Researcher: The target is a DUF2267 domain-containing protein from Streptomycetaceae.

Target sequence: MRGRGPGRRGRLAGDPRRSSQHSTEGGRRMDEREFVRTVAERTGLSRQEAGDLTWATLETLAHRLSPGEARDLITELPEGLAEAVRRGTTDRIERFGHYDSVRRVAERTMLKEEEADRGVRTILAVLREAISEKEFNDLMSQLGTDFSQALESAG

Starting minibinder: DRRDRRDRRRDRDGRRDRRRDRRRDRFFRFLDYFRGAVNRLRDEYRRILRFLRDNGGSDEAVEKVRDAFRQQVKPYYEEVDELWEELERA

A model of the two together, with the target as the first chain:
Amino acid sequence: MRGRGPGRRGRLAGDPRRSSQHSTEGGRRMDEREFVRTVAERTGLSRQEAGDLTWATLETLAHRLSPGEARDLITELPEGLAEAVRRGTTDRIERFGHYDSVRRVAERTMLKEEEADRGVRTILAVLREAISEKEFNDLMSQLGTDFSQALESAG
Amino acid sequence: DRRDRRDRRRDRDGRRDRRRDRRRDRFFRFLDYFRGAVNRLRDEYRRILRFLRDNGGSDEAVEKVRDAFRQQVKPYYEEVDELWEELERA
């Protein structure tokens, strides 16, 4: 039984207002608001839904990452998204694939599986734009080939 | 006289910035209120999903619960998005 309450609901869920004084050229260091807006635009979801989707996706994918890879990814994300990865980080790395990730995200967000599927693929594409090529390659290496294939079919 | 005009412009610019900040703060508090209501509702629907799964609910029943949640929150999301766009335009 998963008896843990939400515990951390006060973490500005859905609040994109972080200081954006950090100047990021070329999109490598998208701030949280820009990230979520891009996801919303590409998925057709509202900004609120895209924020929830982004958070749920990062938290879910972090279950697949070693603590070391999660720490590396966190250094390249804006703080609100980094917190989602921290919350999903675990010593017991899970081995679920892309389809199971989609089902988990749909369940957590109340989105339909088709929307969550498009959302997860979109978030991977936006991550590719937002973080360094090296870190993105490391991330995809840990996620596995079914995630890479899902990203290639995003279209 | 020119010095006075520059001082008045600086005061006016500062007042506009603070007024803009207050409007953004009010919007984010309003947004936070809506998100809180939606999150509570989502939690209720997730409790229904958990009950269905614990009692053998079908995938179709689960999807119907998701659809019900989505229909209930849709107009609020649309309203918030419209207000957000108005704030960015101003």

Modeller: All structures and binding outcomes here are predictions, with no measured affinities behind them.

Researcher: In the binder's second helix, Tyr77 rests against target Gln48 and Glu49. What does Tyr77→His do?

Modeller: Predicted affinity increases, making this the current lead. The binder shifts, and His77 keeps Gln48 but leaves Glu49. The smaller ring may fit this spot more comfortably.

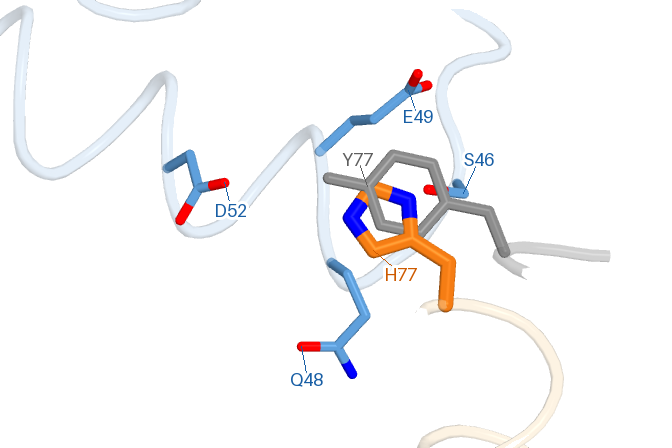
Tyr77→His near target Ser46, Gln48, Glu49 and Asp52, with the old side chain gray, the new one orange and the target blue. The close-ups each come from a single predicted structure, whose polar contacts are dashed; the text goes by what most predictions agree on, which may be fewer bonds.

Researcher: What about Tyr33→Asp, Tyr45→Asn, Arg46→His and Val80→Ala? In the first helix, Tyr33 has no stable contact, while Tyr45 and Arg46 touch target Met110. Val80, in the second, touches target Gln48.

Modeller: This ranks far lower, with no reliable docking. Smaller side chains around Met110 and Gln48 probably weaken the packing, though no single substitution can be blamed.

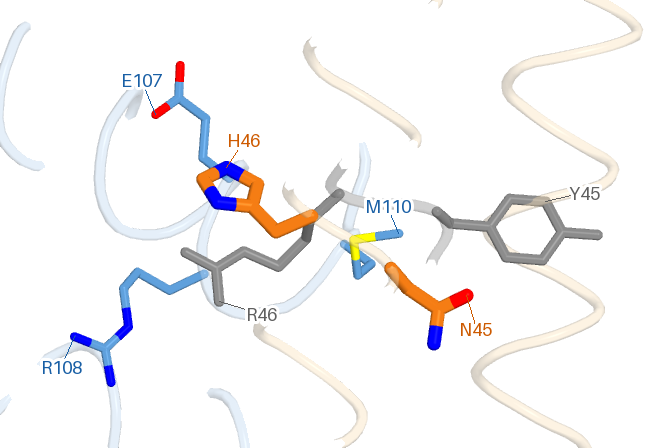
Arg46→His and Tyr45→Asn beside target Glu107, Arg108 and Met110.

Researcher: Second-helix Arg66 lies along the target's Met110, Leu111 and Lys112 loop, hydrogen-bonding to the Leu111 backbone. And Arg66→Asn?

Modeller: Predicted affinity decreases sharply, and the binder's placement becomes uncertain. Asparagine may be too short to reach that backbone.

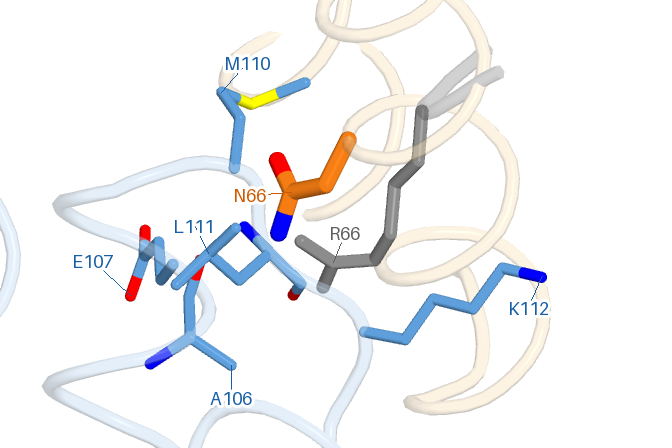
Arg66→Asn beside target Met110, Leu111 and Lys112.

Researcher: Take Arg42→Val, Arg53→Leu, Arg70→Pro and Asp81→Leu. The arginines form salt bridges with the target: Arg42 with Asp52, Arg53 with Glu107, and Arg70 with Glu49 and Glu115. Asp81 grazes target Arg47 and Gln48.

Modeller: The ranking hardly moves, so the lead stays. None of the new residues holds a contact, and the binder docks differently, so this says little about those bridges' value in the lead.

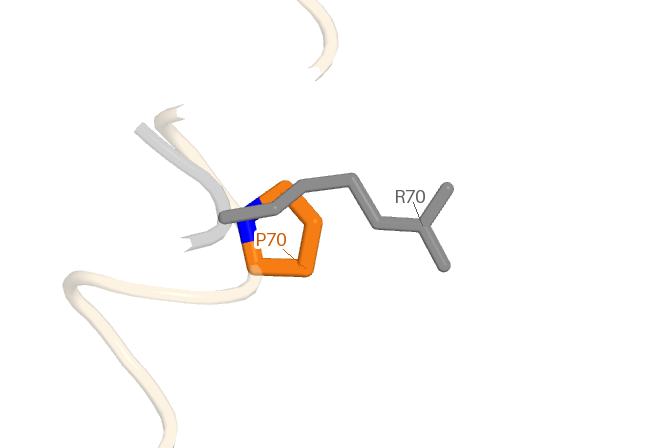
Arg70→Pro, with no target residue close enough to draw.

Researcher: Arg6, early in the first helix, has no lasting target contact. Does Arg6→Phe matter?

Modeller: Predicted affinity is essentially unchanged, and the substitution is not kept. Phe6 finds no partner either, although binder Glu88 now rests against target Arg33.

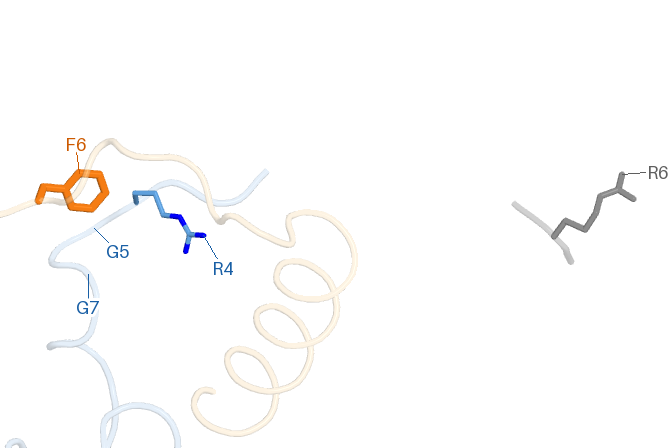
Arg6→Phe with target Arg4, Gly5 and Gly7.

Researcher: How does Arg66→Lys fare, given arginine's packing and backbone bond at the target's Met110 loop?

Modeller: It ranks much lower and has no dependable binding mode. Positive charge alone is evidently insufficient; lysine may reproduce arginine's hydrogen bonding poorly.

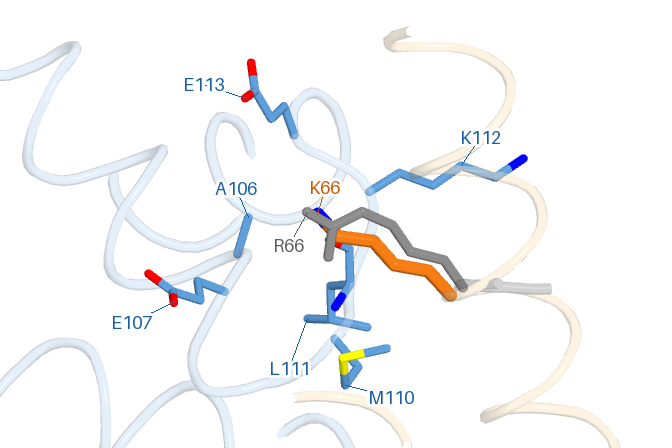
Arg66→Lys beside target Met110, Leu111 and Lys112.

Researcher: Consider Arg6→Phe, Arg53→Met, Glu63→Met and Arg66→Gln. Arg6 is free, Arg53 pairs with target Glu107, Glu63 touches target Lys112, and Arg66 bonds to that same loop.

Modeller: The combination is predicted to stabilize the complex greatly and becomes the current lead. Phe6 and Met53 make no lasting contact, and Met63 touches Lys112. Gln66 keeps the Leu111 backbone bond and lies against Met110 and Lys112. As the binder shifts, its Arg46 pairs with Glu107 and its Asp67 with Lys112. A neutral residue may suit Lys112's surroundings, but these substitutions share the credit.

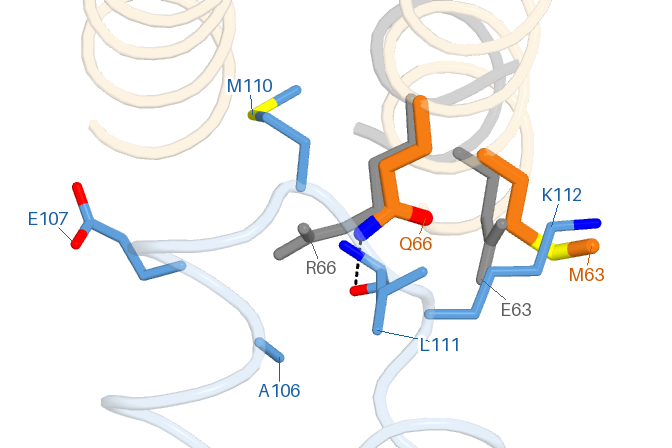
Arg66→Gln and Glu63→Met beside target Met110, Leu111 and Lys112.

Researcher: What of Arg50→Gly, Val80→Ile, Trp84→Tyr and Glu88→Asp? First-helix Arg50 pairs with target Glu107, and Val80 touches target Gln48. Late in the second helix, Trp84 leans on target Arg33 and Glu88 pairs with it.

Modeller: Predicted affinity decreases steeply, leaving no trustworthy arrangement. Glycine cannot form Arg50's salt bridge and may loosen the helix, though the other changes could contribute.

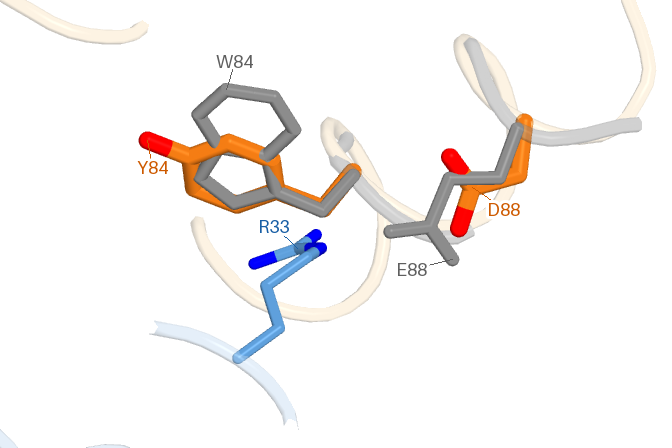
Trp84→Tyr and Glu88→Asp near target Arg33.

Researcher: Gln66 bonds to the target's Leu111 backbone, and His77 touches target Gln48. What happens with Gln66→Glu and His77→Val?

Modeller: The pair ranks far lower, and the docking is unresolved. Glutamate lacks glutamine's hydrogen-bond donor, and valine favors helices poorly; either could matter.

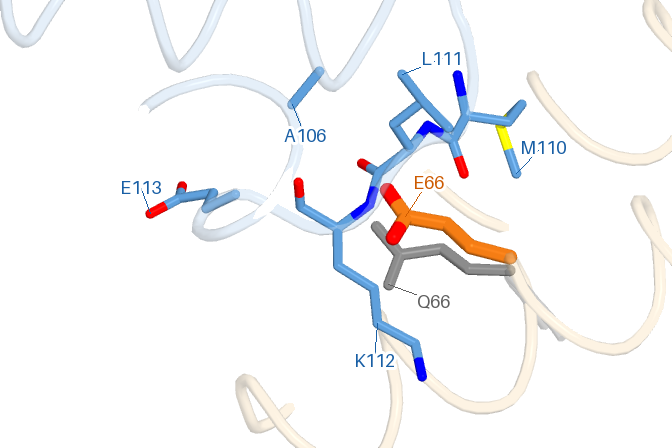
Gln66→Glu beside target Met110, Leu111 and Lys112.

Researcher: And Arg50→Glu alone, at the salt bridge to target Glu107?

Modeller: That is predicted to destabilize the complex substantially. Glu50 has no partner, the binder moves, and its Arg46 loses both Glu107 and Met110. Repulsion from Glu107 probably compounds the loss of the bridge.

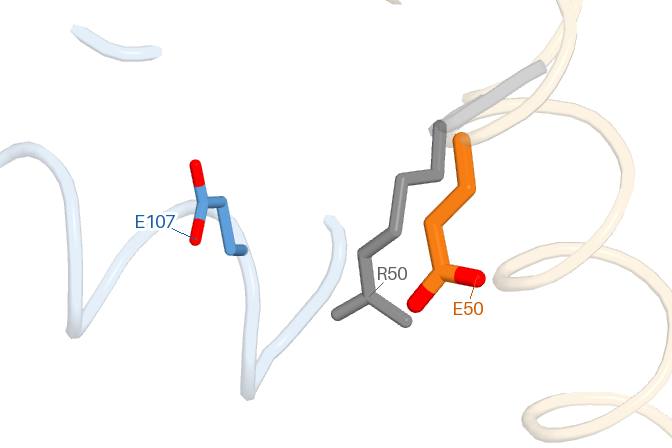
Arg50→Glu near target Glu107.

Researcher: Suppose Arg50→Glu comes with Asp81→Glu. Arg50 pairs with target Glu107, and second-helix Asp81 hydrogen-bonds to target Gln48.

Modeller: This also ranks far below the lead, without a credible placement. The charge reversal could account for that, so Glu81's own effect is unclear.

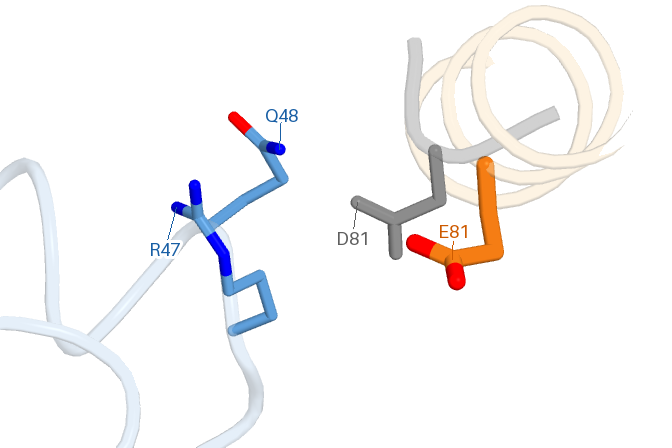
Asp81→Glu near target Arg47 and Gln48.

Researcher: What does Gln66→Arg do, where glutamine touches target Met110 and Lys112 and bonds to Leu111?

Modeller: Predicted affinity decreases greatly. Arg66 bonds to the backbones of Met110 and Leu111, but the binder shifts, losing the bridges from its Arg46 to Glu107 and its Asp67 to Lys112. Binder Glu88 gains packing against target Arg33. Glutamine itself therefore matters in this lead, perhaps because it reaches the backbone without arginine's bulk or charge.

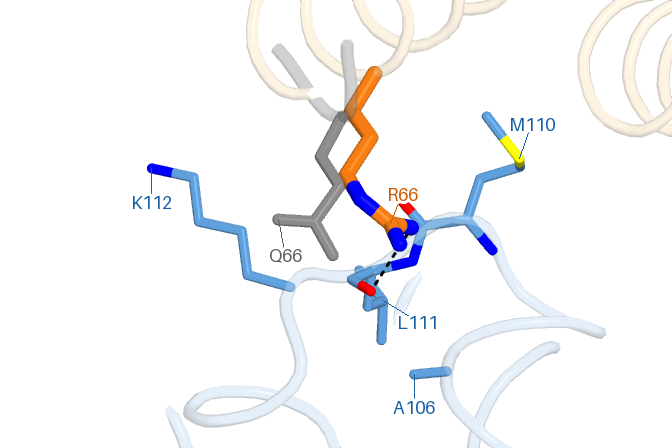
Gln66→Arg beside target Met110, Leu111 and Lys112.

Researcher: Near the binder's ends, Arg2 has no stable contact and Glu88 pairs with target Arg33. How about Arg2→Asp with Glu88→Asp?

Modeller: This ranks higher and becomes the current lead. The binder shifts, Asp88 retains the bridge, and Asp2 stays free. The contacts don't explain the gain, and neither substitution is isolated.

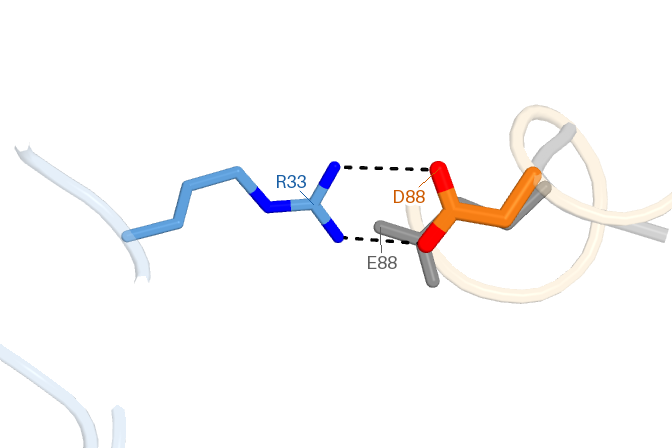
Glu88→Asp near target Arg33.

Researcher: First-helix Arg15 holds no target contact. What does Arg15→Glu bring?

Modeller: Predicted affinity stays about level, and the lead stands. The binder moves, but Glu15 also has no partner.

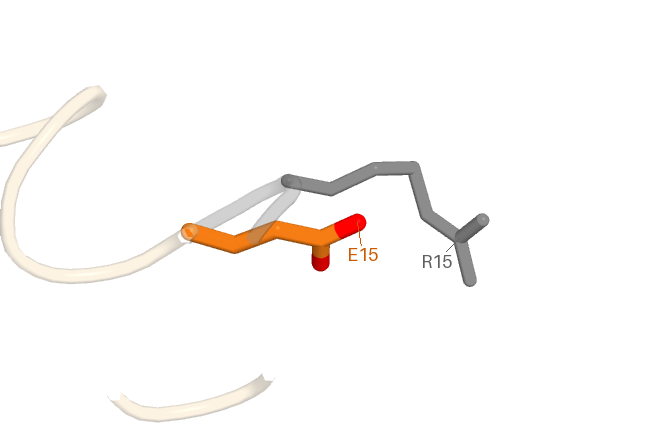
Arg15→Glu, with no target residue near enough to show.

Researcher: Take Phe30→Leu, Tyr33→Phe, Arg42→Leu and Arg50→Ala, all in the first helix. Phe30 has no lasting contact, Tyr33 brushes target Arg4, and Arg42 and Arg50 pair with target Asp52 and Glu107, respectively.

Modeller: These are predicted to destabilize the complex severely. Of the new residues, only Leu42 even grazes the target, at Arg108 and Met110. The binder shifts, its Tyr45 leaves Met110, and its Arg46 loses a bond to the Glu107 backbone. The missing salt bridges are a plausible cause.

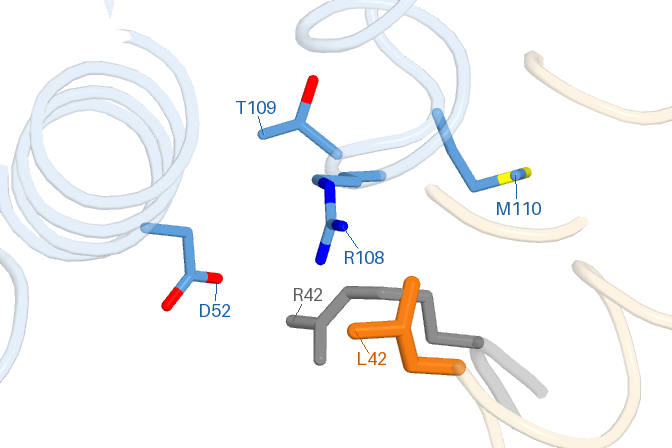
Arg42→Leu near target Asp52, Arg108, Thr109 and Met110.

Researcher: Tyr33 skims target Arg4, and Tyr45 rests on target Met110. What about Tyr33→Met and Tyr45→Met?

Modeller: The variant ranks much lower. In the shifted complex, Met33 has no partner, Met45 only brushes Met110, and binder Arg46 loses its bond to the Glu107 backbone. A broad ring may cover Met110 better, though Tyr33 could also matter.

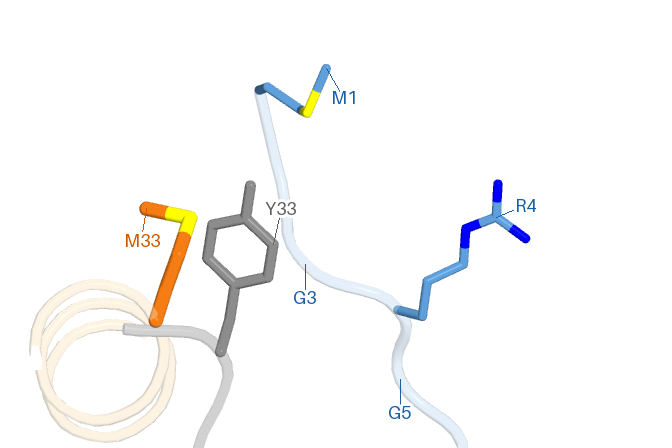
Tyr33→Met near target Met1, Gly3, Arg4 and Gly5.

Researcher: And Arg24→Glu, Tyr33→Ala, Asn39→Asp and Phe69→Tyr? Arg24 lies against the like-charged target Arg17, Tyr33 grazes target Arg4, Asn39 is free, and second-helix Phe69 touches target Met110.

Modeller: Predicted affinity decreases markedly. The binder shifts, and Tyr69 still touches Met110, while the other new residues hold no contact. Glu24 gains no bridge to Arg17. The contacts leave the cause unclear.

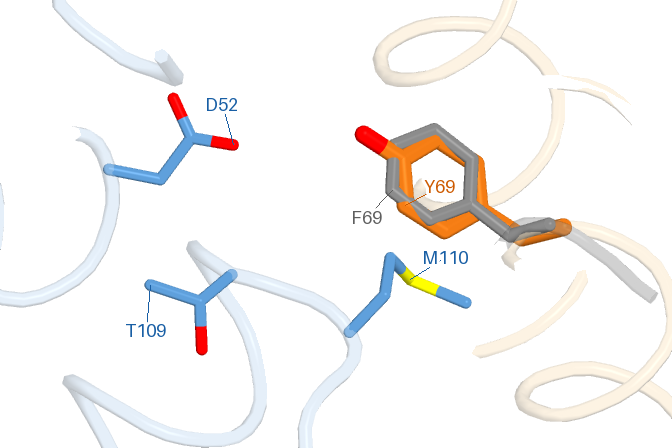
Phe69→Tyr near target Asp52, Thr109 and Met110.

Researcher: Which design comes out best overall?

Modeller: The lead carrying Arg2→Asp, Arg6→Phe, Arg53→Met, Glu63→Met, Arg66→Gln, Tyr77→His and Glu88→Asp. It ranks far above the start, with a confidently predicted interface.

Final sequence: DDRDRFDRRRDRDGRRDRRRDRRRDRFFRFLDYFRGAVNRLRDEYRRILRFLMDNGGSDEAVMKVQDAFRQQVKPYHEEVDELWEELDRA

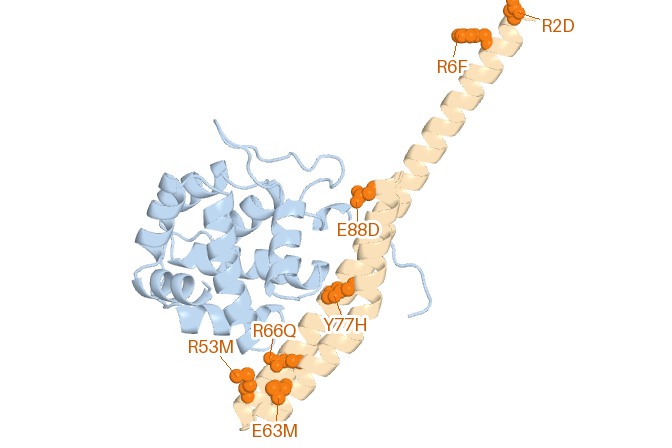
The final complex, with the target pale blue, the binder pale orange and the changed side chains as orange spheres.

Researcher: What does this target want from a binder?

Modeller: The predictions favor surrounding target Met110 with aromatic and aliphatic surfaces, supplied by binder Tyr45, Arg46, Leu49 and Phe69. Position 66 does best with glutamine, neutral and long enough to bond to the target's Leu111 backbone. Position 50 favors arginine opposite target Glu107.

Other charge pairs, not tested singly, join binder Arg42 to target Asp52, Arg70 to Glu49 and Glu115, Asp67 to Lys112, and Asp88 to Arg33. Binder Trp84 also rests on Arg33. Target Gln48 meets binder His77, Val80 and Asp81, with histidine preferred over tyrosine.

The predictions argue against an acid at position 50 and against asparagine, lysine or arginine at 66. Replacing Tyr33 or Tyr45 also warrants caution: every such variant ranks far lower, though always alongside other substitutions.